A leucine on a strand near the target's N terminus sits at the heart of this site, where both chains of the starting antibody Fv meet it. The target is a Halobacterial output domain-containing protein from Halobacteria, possibly just one domain of it.

Target sequence: MGDELFCGRYVWSSTTPTVAIVNAIAGIENVDPTDLPVTLNTALYDHIDPEALDTLVTTSNDPKLSFAIDEYRIEIDGNQLFIVPDSDW

Starting Fv: VH: QVQLQQSGPEVVKPGASVKMSCKASGYTFTNYWMHWVRQKPGQGLDWIGYIDPEDGETDYDEKFKGKATLTSDTSTSTAYMELSSLRSEDTAVYYCARLKKSDNFVVLSPYWGQGTLVTVSS VL: DIVMTQSPDSLAVSLGERVTMNCKSSQSVFDSDLEINLLAWYQQKPGQSPKLLIYWASRRLSGVPDRFSGSGSGTDFTLTISSVQAEDVAVYYCQQFDEGLTFGGGTKLEIK

Folding the sequences together gives this model.
């Protein structure tokens, strides 16, 4: 299997979940975050409201959530962000 | 699609050297360390060392210091390993594999080359 | 160097049996900054390169059957196959990637 597997640790009051996700995907795709296409932001909006995501995670004591963007599974578990292949088929 | 394509099999005599290649495609070569692993016939996996293609930094397992030399060519996205003073016990399959790690994140890539068989025979 | 020790060296089981194999590291492979174990399990079938099964001790790679599971933390880790199938005949390796890369000696699984 040849898919990328990301794990990162964050302080959500210092880095919002939306910024963390964009930066992580840019790292997986090997591009600068500023070079990511507008379609990534559009894809995120199609699956979750970024402002609602940021608010929910930064105000939660122990956030746990999971959703998909394109081929990626995004998981937030406390202070950890996981981006892995979407395995729900 | 990420691929690590290794050079073909080598048959060499004791005392010779061999240089094998691992050509990377489908990603930015300088963003990942390239690791090398040996597997002798019927035996397990031995880590040899790694190279960081960005600055050429290397590190080796103690038993491979002086035996293996890791280099890379960023213009061709190719990592190389040279094995010197070969003996019959150096007969093995040699793999390349990549990994990226930082203090606050890790990106694990399960991509391995197909392996290069080196046979040392008199 | 971190030494990885696997047990047993080999197993022979009947189809459908549950299999457990163990991996111990000479020092903890838990990364306190990331809060994950930097440990993986590989399957290697004859004539093939190793294939990743389990990463970060317990997460199954996409496409790996759910009969495979990993557990453990720190220095002691376990790979379990809940119901062995014929295609599971292989050598299984644990591997740490905290400091360098080191592998266990492997556990060979056979069907009797």

Every structure and outcome here reflects a computed picture of the interface, with nothing measured at the bench. Binder residues are marked HC (heavy chain) or LC (light chain), unmarked residues are the target's, and numbering is sequential along each chain.

At the start, CDR-H3 runs alongside the target strand, with HC N104, V106 and L108 forming backbone hydrogen bonds to target R9, C7 and L5, respectively.

## Mutant 1

LC R59K is predicted to weaken binding sharply. The CDR-L2 arginine forms a salt bridge with E75 and rests against F82, whereas the lysine mutant cannot be placed reliably on the target. Charge is conserved, so arginine's reach and flat guanidinium group probably matter.

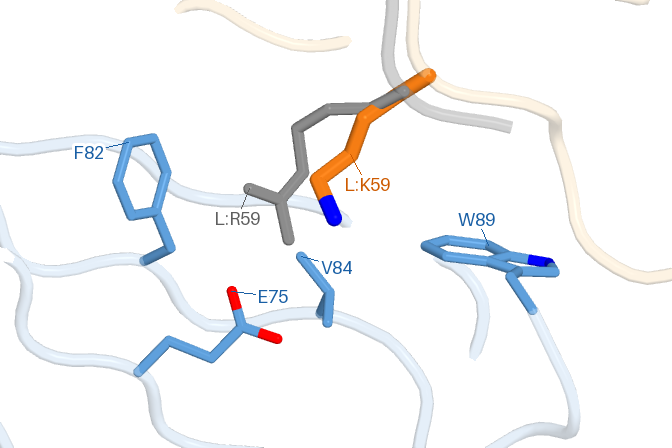
LC R59K near E75, F82, V84 and W89, with the old side chain gray, the new one orange and target residues blue. The close-ups each come from a single predicted structure, whose polar contacts are dashed; the discussion ignores those that don't recur across predictions.

## Mutant 2

With HC Y111S, predicted affinity increases. The CDR-H3 tyrosine only grazes D3, while serine hydrogen-bonds to it through both backbone and side chain. HC S109 also gains a bond to D3, HC R98 packs against E4, and HC P110 meets L5. The smaller residue may let the loop settle closer. This mutant becomes the current lead.

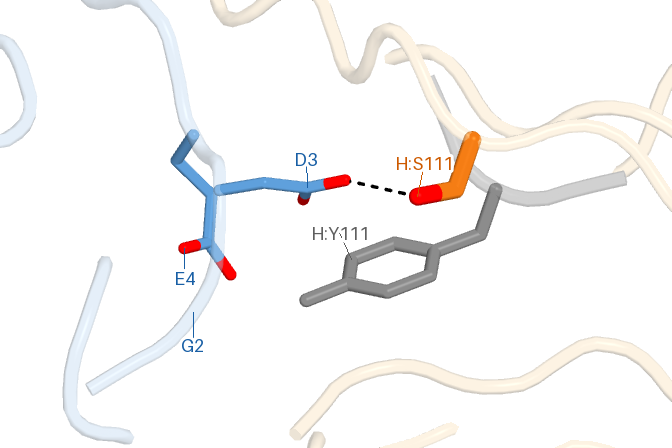
HC Y111S beside G2, D3 and E4.

## Mutant 3

Combining HC T28S, F105L and S111R with LC Y55F is predicted to strengthen binding. HC R111 replaces serine's hydrogen bonds with a salt bridge to acidic D3, and framework residue LC F55 adds V84 to its hydrophobic contact with L5. HC L105 still lies against F6, while CDR-H1 gives up hydrogen bonds to N30 from HC positions 28 and 31. No substitution can be credited alone, and all four enter the current lead.

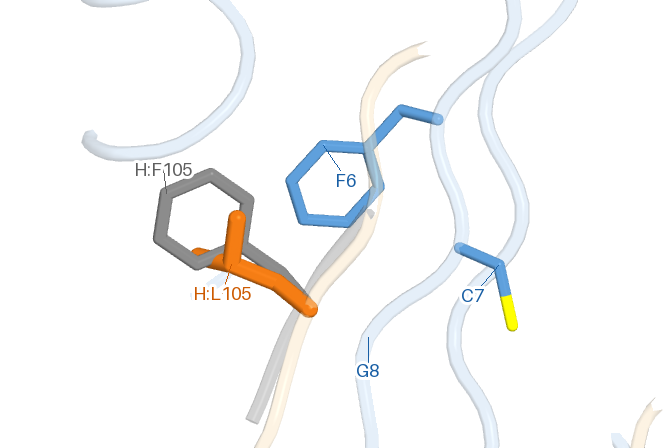
HC F105L beside F6, C7 and G8.

## Mutant 4

Predicted affinity decreases steeply with HC R111L. Leucine cannot replace the salt bridge to D3, and no dependable binding arrangement emerges. The aspartate appears to favor a neighbor that can make a polar contact with it.

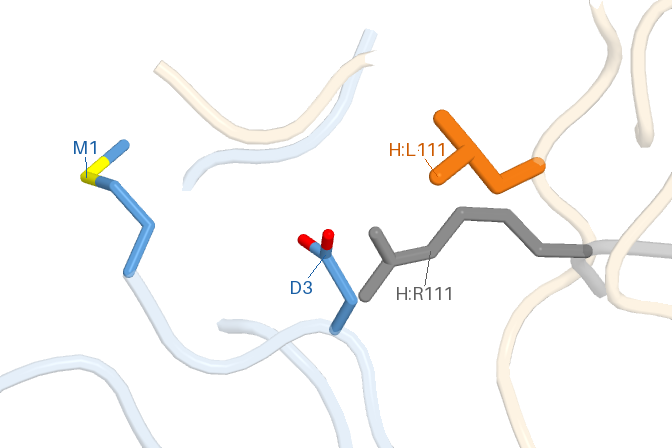
HC R111L near M1 and D3.

## Mutant 5

HC Y32F, R98I and S109I, together with LC L34F, are predicted to weaken binding greatly. In the current lead, E4 takes a salt bridge from HC R98 and a hydrogen bond from HC S109, neither of which isoleucine's side chain can supply. LC L34 sits against G8, where a ring might crowd the strand. The mutant's placement is uncertain, so stranding the charge of E4 is only a plausible cause.

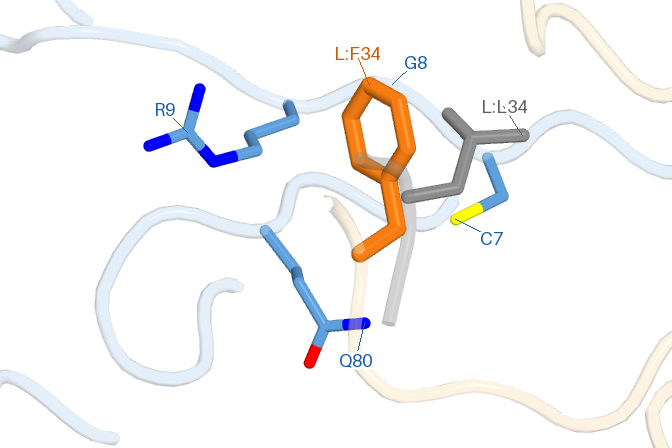
LC L34F, overlaid on the earlier design's pose, with C7, G8, R9 and Q80.

## Mutant 6

For HC Y27V, Y32W and R111K plus LC R59K, predicted affinity decreases markedly. HC W32 gains packing on E4, and HC V27 remains peripheral. Both lysines, however, fail to keep the arginines' salt bridges, to D3 and E75 respectively. As in mutant 1, positive charge alone seems insufficient.

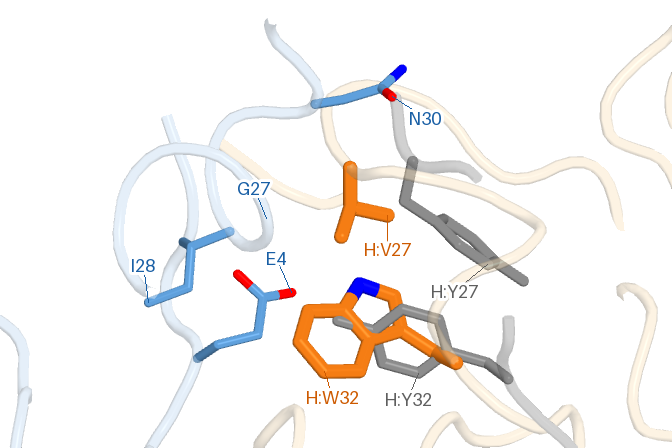
HC Y32W and Y27V among E4, G27, I28 and N30.

## Mutant 7

HC V106M and S109L with LC L34A and R59K bring a large decrease in predicted affinity. The substitutions alter side chains that contact C7, E4, G8 and E75, respectively, and the complex no longer models convincingly. LC R59K was damaging alone and could suffice here, leaving the others hard to judge.

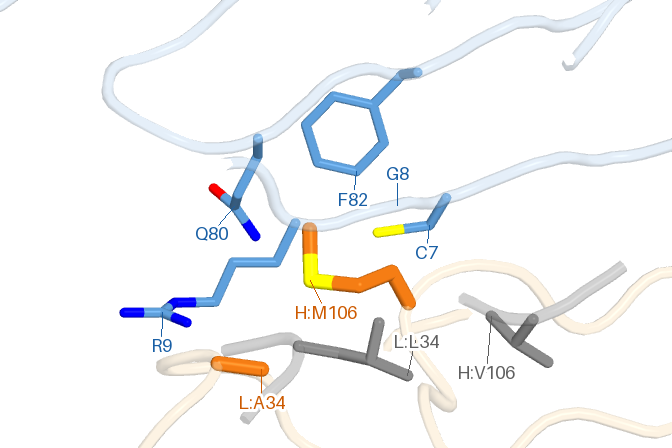
HC V106M and LC L34A, superimposed on the earlier design's pose, near C7, G8, R9, Q80 and F82.

## Mutant 8

Together, HC S102Y, V106I and L108F and LC I36L are predicted to weaken binding severely. HC S102 has no lasting target contact in the current lead, but HC V106 and L108 pair with the strand and pack on C7 and L5, while LC I36 touches C7 and F82. Extra bulk might disturb the pairing, though there is no trustworthy pose to confirm it.

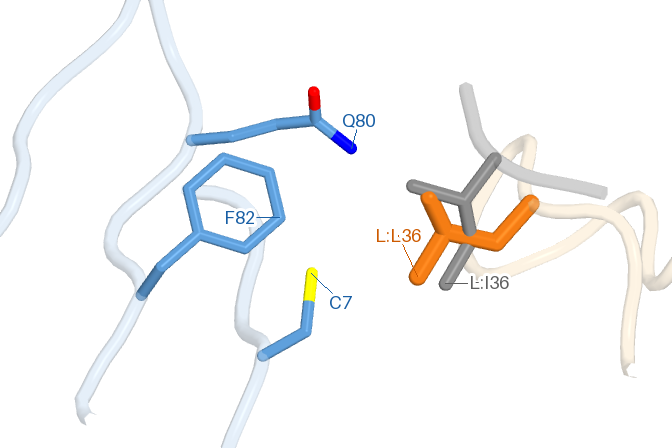
LC I36L beside C7, Q80 and F82.

## Mutant 9

Predicted affinity increases with HC Y27H, L105Y and R111S plus LC I36L. Where tyrosine only brushed N30, HC H27 in CDR-H1 nestles against M1, G2 and E29 and hydrogen-bonds to the I28 backbone. Nearby, HC N31 gains a bond to the G27 backbone and HC Y32 packs on E4.

HC Y105 keeps the F6 contact, HC S111 returns to hydrogen bonding with D3, and LC L36 still covers C7 and F82. The compact, polar histidine is an appealing explanation, but it is not tested alone. All four substitutions pass into the current lead.

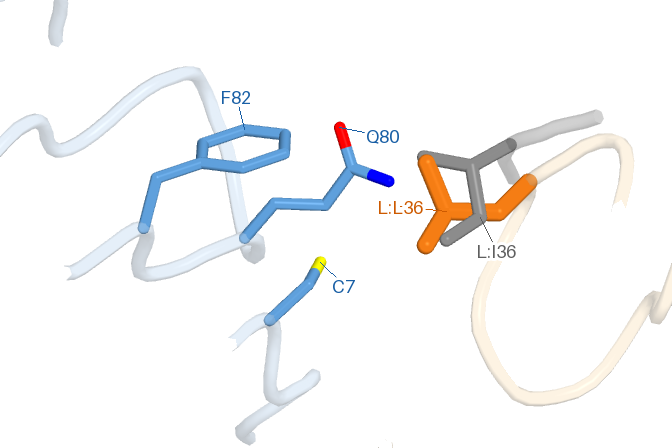
LC I36L with C7, Q80 and F82 around it.

## Mutant 10

HC H27Y with LC D33H, F55K and S62D is predicted to weaken binding substantially. The histidine that contacts the target's N terminus is gone, and a charge replaces the LC F55 ring beside hydrophobic L5. Either could be costly, but the mutant finds no reliable orientation, and changes beside R9 and S87 may also contribute.

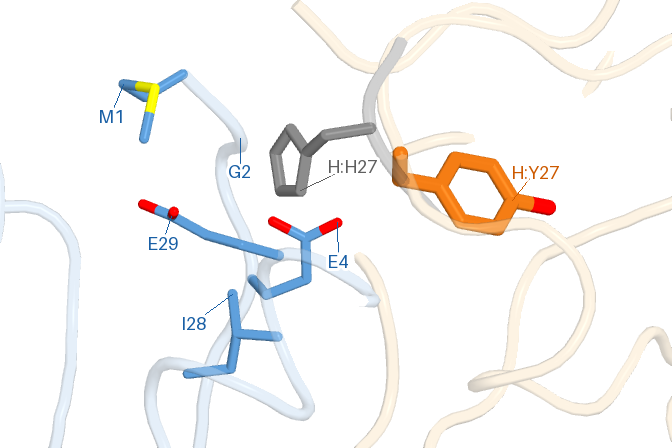
HC H27Y, placed on the earlier design's pose, with M1, G2, E4, I28 and E29.

## Mutant 11

With HC S28L and LC D33S, L36Y and S62K, predicted affinity decreases strongly. HC L28 retains N30 packing, and LC K62 adds a hydrogen bond to the D86 backbone. However, LC S33 loses the backbone bond to R9, LC Y36 trades C7 packing for a bond to Q80, and LC R59 leaves F82. The new polar contacts apparently do not repay these losses.

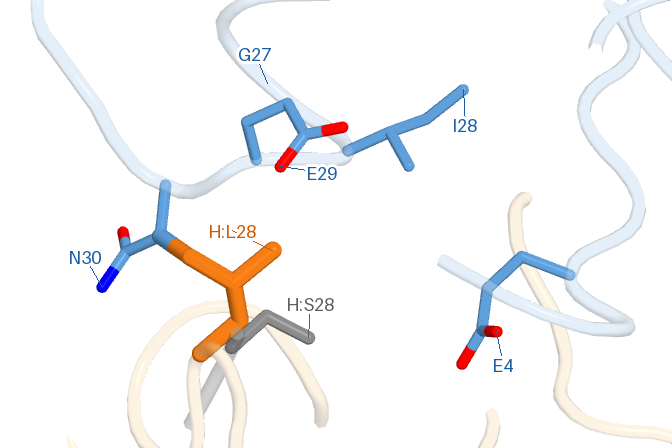
HC S28L near E4, G27, I28, E29 and N30.

## Mutant 12

HC N104Q leaves predicted affinity essentially unchanged. Glutamine drops the side-chain hydrogen bond to the R9 backbone but keeps the main-chain pairing, suggesting that the extra bond is dispensable. The current lead retains asparagine.

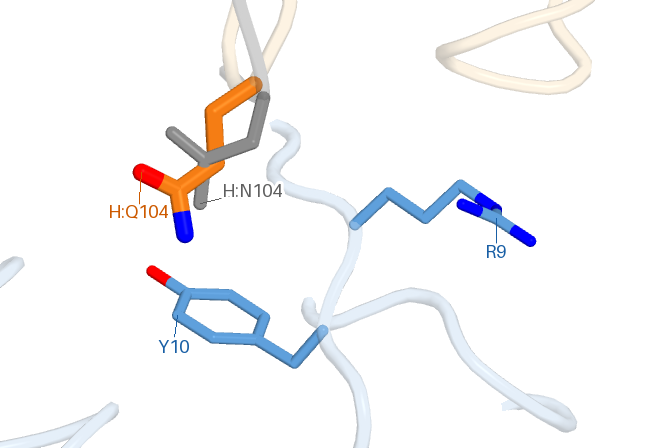
HC N104Q beside R9 and Y10.

## Mutant 13

HC R98Y, Y105M, V106S and P110V are predicted to weaken binding considerably. HC M105 still meets F6, HC S106 still pairs with C7, and HC V110 adds a backbone bond to D3. Yet HC Y98 abandons the E4 salt bridge, and both HC L108 and LC L61 lose their packing on L5. These losses probably outweigh the gains.

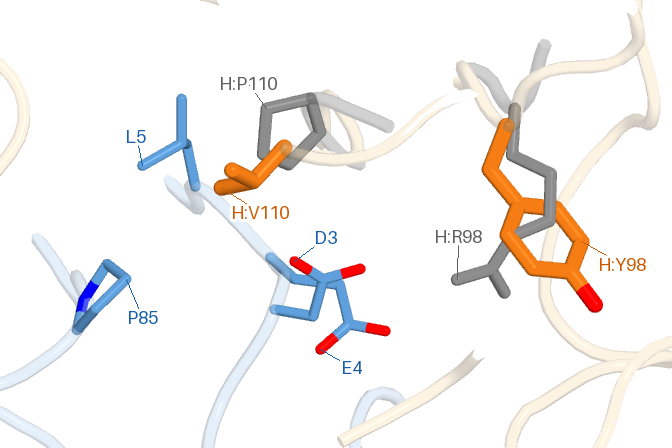
HC P110V and R98Y with D3, E4, L5 and P85.

## Mutant 14

A steep decrease in predicted affinity follows HC H27G and L108N with LC L34Q and L61A. Glycine removes the histidine side chain, while two leucines that flank L5 become polar or small. Stripping that hydrophobic cover is a reasonable suspect, although the modelled complex is too uncertain to show it.

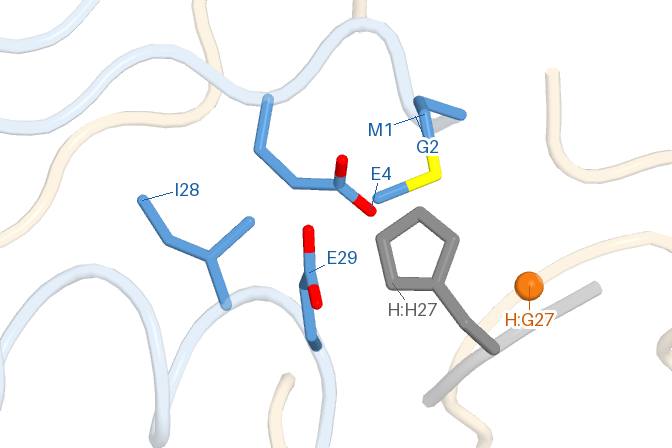
HC H27G, mapped onto the earlier design's pose, near M1, G2, E4, I28 and E29.

## Mutant 15

Predicted affinity holds roughly steady with HC Y32S and LC S32A, L61N and S62G. Packing fades between HC position 32 and E4, LC position 61 and L5, and LC position 62 and S87. LC R59 also slips off F82, while LC position 32 stays marginal to R9. These contacts seem to contribute little, and the current lead stands.

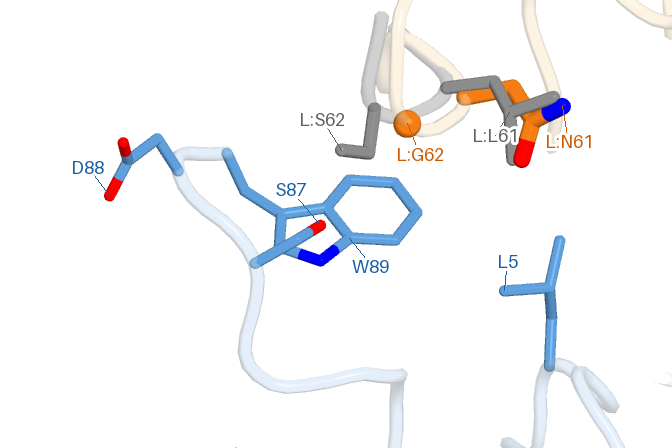
LC S62G and L61N near L5, S87, D88 and W89.

## Mutant 16

HC S28T, N104E and P110M plus LC S32E are predicted to weaken binding sharply. HC T28 shifts from N30 to E29, HC M110 gains P85 packing and a backbone bond to D3, and LC L36 loses F82. Neither glutamate forms a salt bridge with R9. The contacts do not readily explain so large a drop, though adding negative charge against an acidic target may play a part.

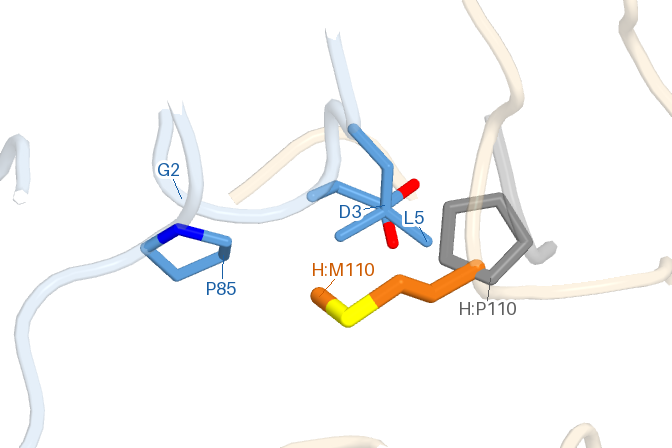
HC P110M among G2, D3, L5 and P85.

## Mutant 17

HC L108M makes no appreciable difference to predicted affinity. Methionine preserves both backbone pairing and packing with L5, as might be expected of a flexible hydrophobic residue of similar size. Elsewhere, HC Q1 gains packing on M1 and HC V107 loses it on E4. The substitution is not carried forward.

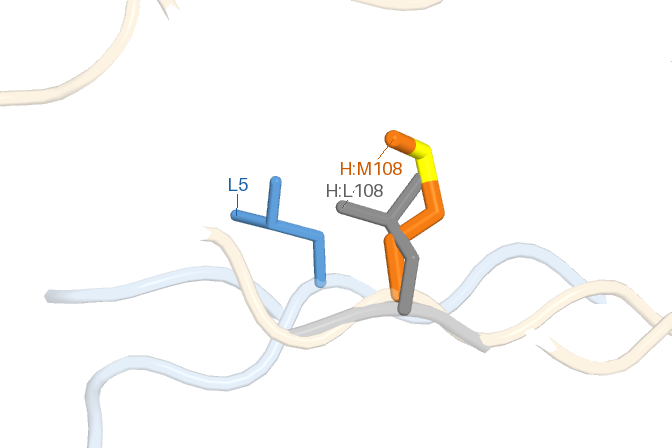
HC L108M against L5.

## The final design

Mutant 9 is the best overall, with a confidently modelled interface and much higher predicted affinity than the start. It carries HC Y27H, T28S, F105Y and Y111S, and LC I36L and Y55F.

Final Fv: VH: QVQLQQSGPEVVKPGASVKMSCKASGHSFTNYWMHWVRQKPGQGLDWIGYIDPEDGETDYDEKFKGKATLTSDTSTSTAYMELSSLRSEDTAVYYCARLKKSDNYVVLSPSWGQGTLVTVSS VL: DIVMTQSPDSLAVSLGERVTMNCKSSQSVFDSDLELNLLAWYQQKPGQSPKLLIFWASRRLSGVPDRFSGSGSGTDFTLTISSVQAEDVAVYYCQQFDEGLTFGGGTKLEIK

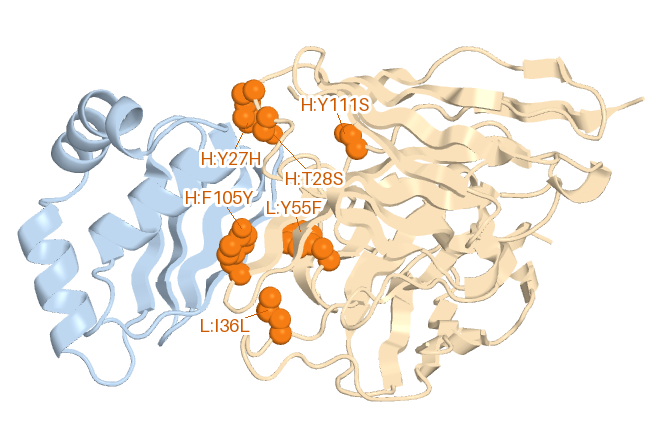
The whole final complex, with the target pale blue, the binder pale orange and side chains that differ from the start as orange spheres.

## What this target wants

The predictions favor a CDR-H3 whose backbone pairs with R9, C7 and L5 through HC positions 104, 106 and 108, surrounded by hydrophobic packing. Leucine or methionine suits HC 108, and leucine or an aromatic ring at HC 105 covers F6. LC F55, LC W56 and an aliphatic LC 36 cover the patch formed by L5, C7 and F82.

Around that core, they favor specific polar partners: arginine at HC 98 for E4, arginine at LC 59 for E75, and serine or arginine at HC 111 for D3. The best design also sets HC H27 against the N terminus and keeps the LC E35 salt bridge to R9, though neither is tested alone. HC 32 and LC 61 and 62 appear more forgiving.

The clearest substitutions to avoid are lysine at LC 59 and leucine at HC 111. Less directly, the combined mutants argue against removing the polar partners of E4, adding bulk along the paired strand, making HC 108 or LC 55 strongly polar, and adding acidic residues.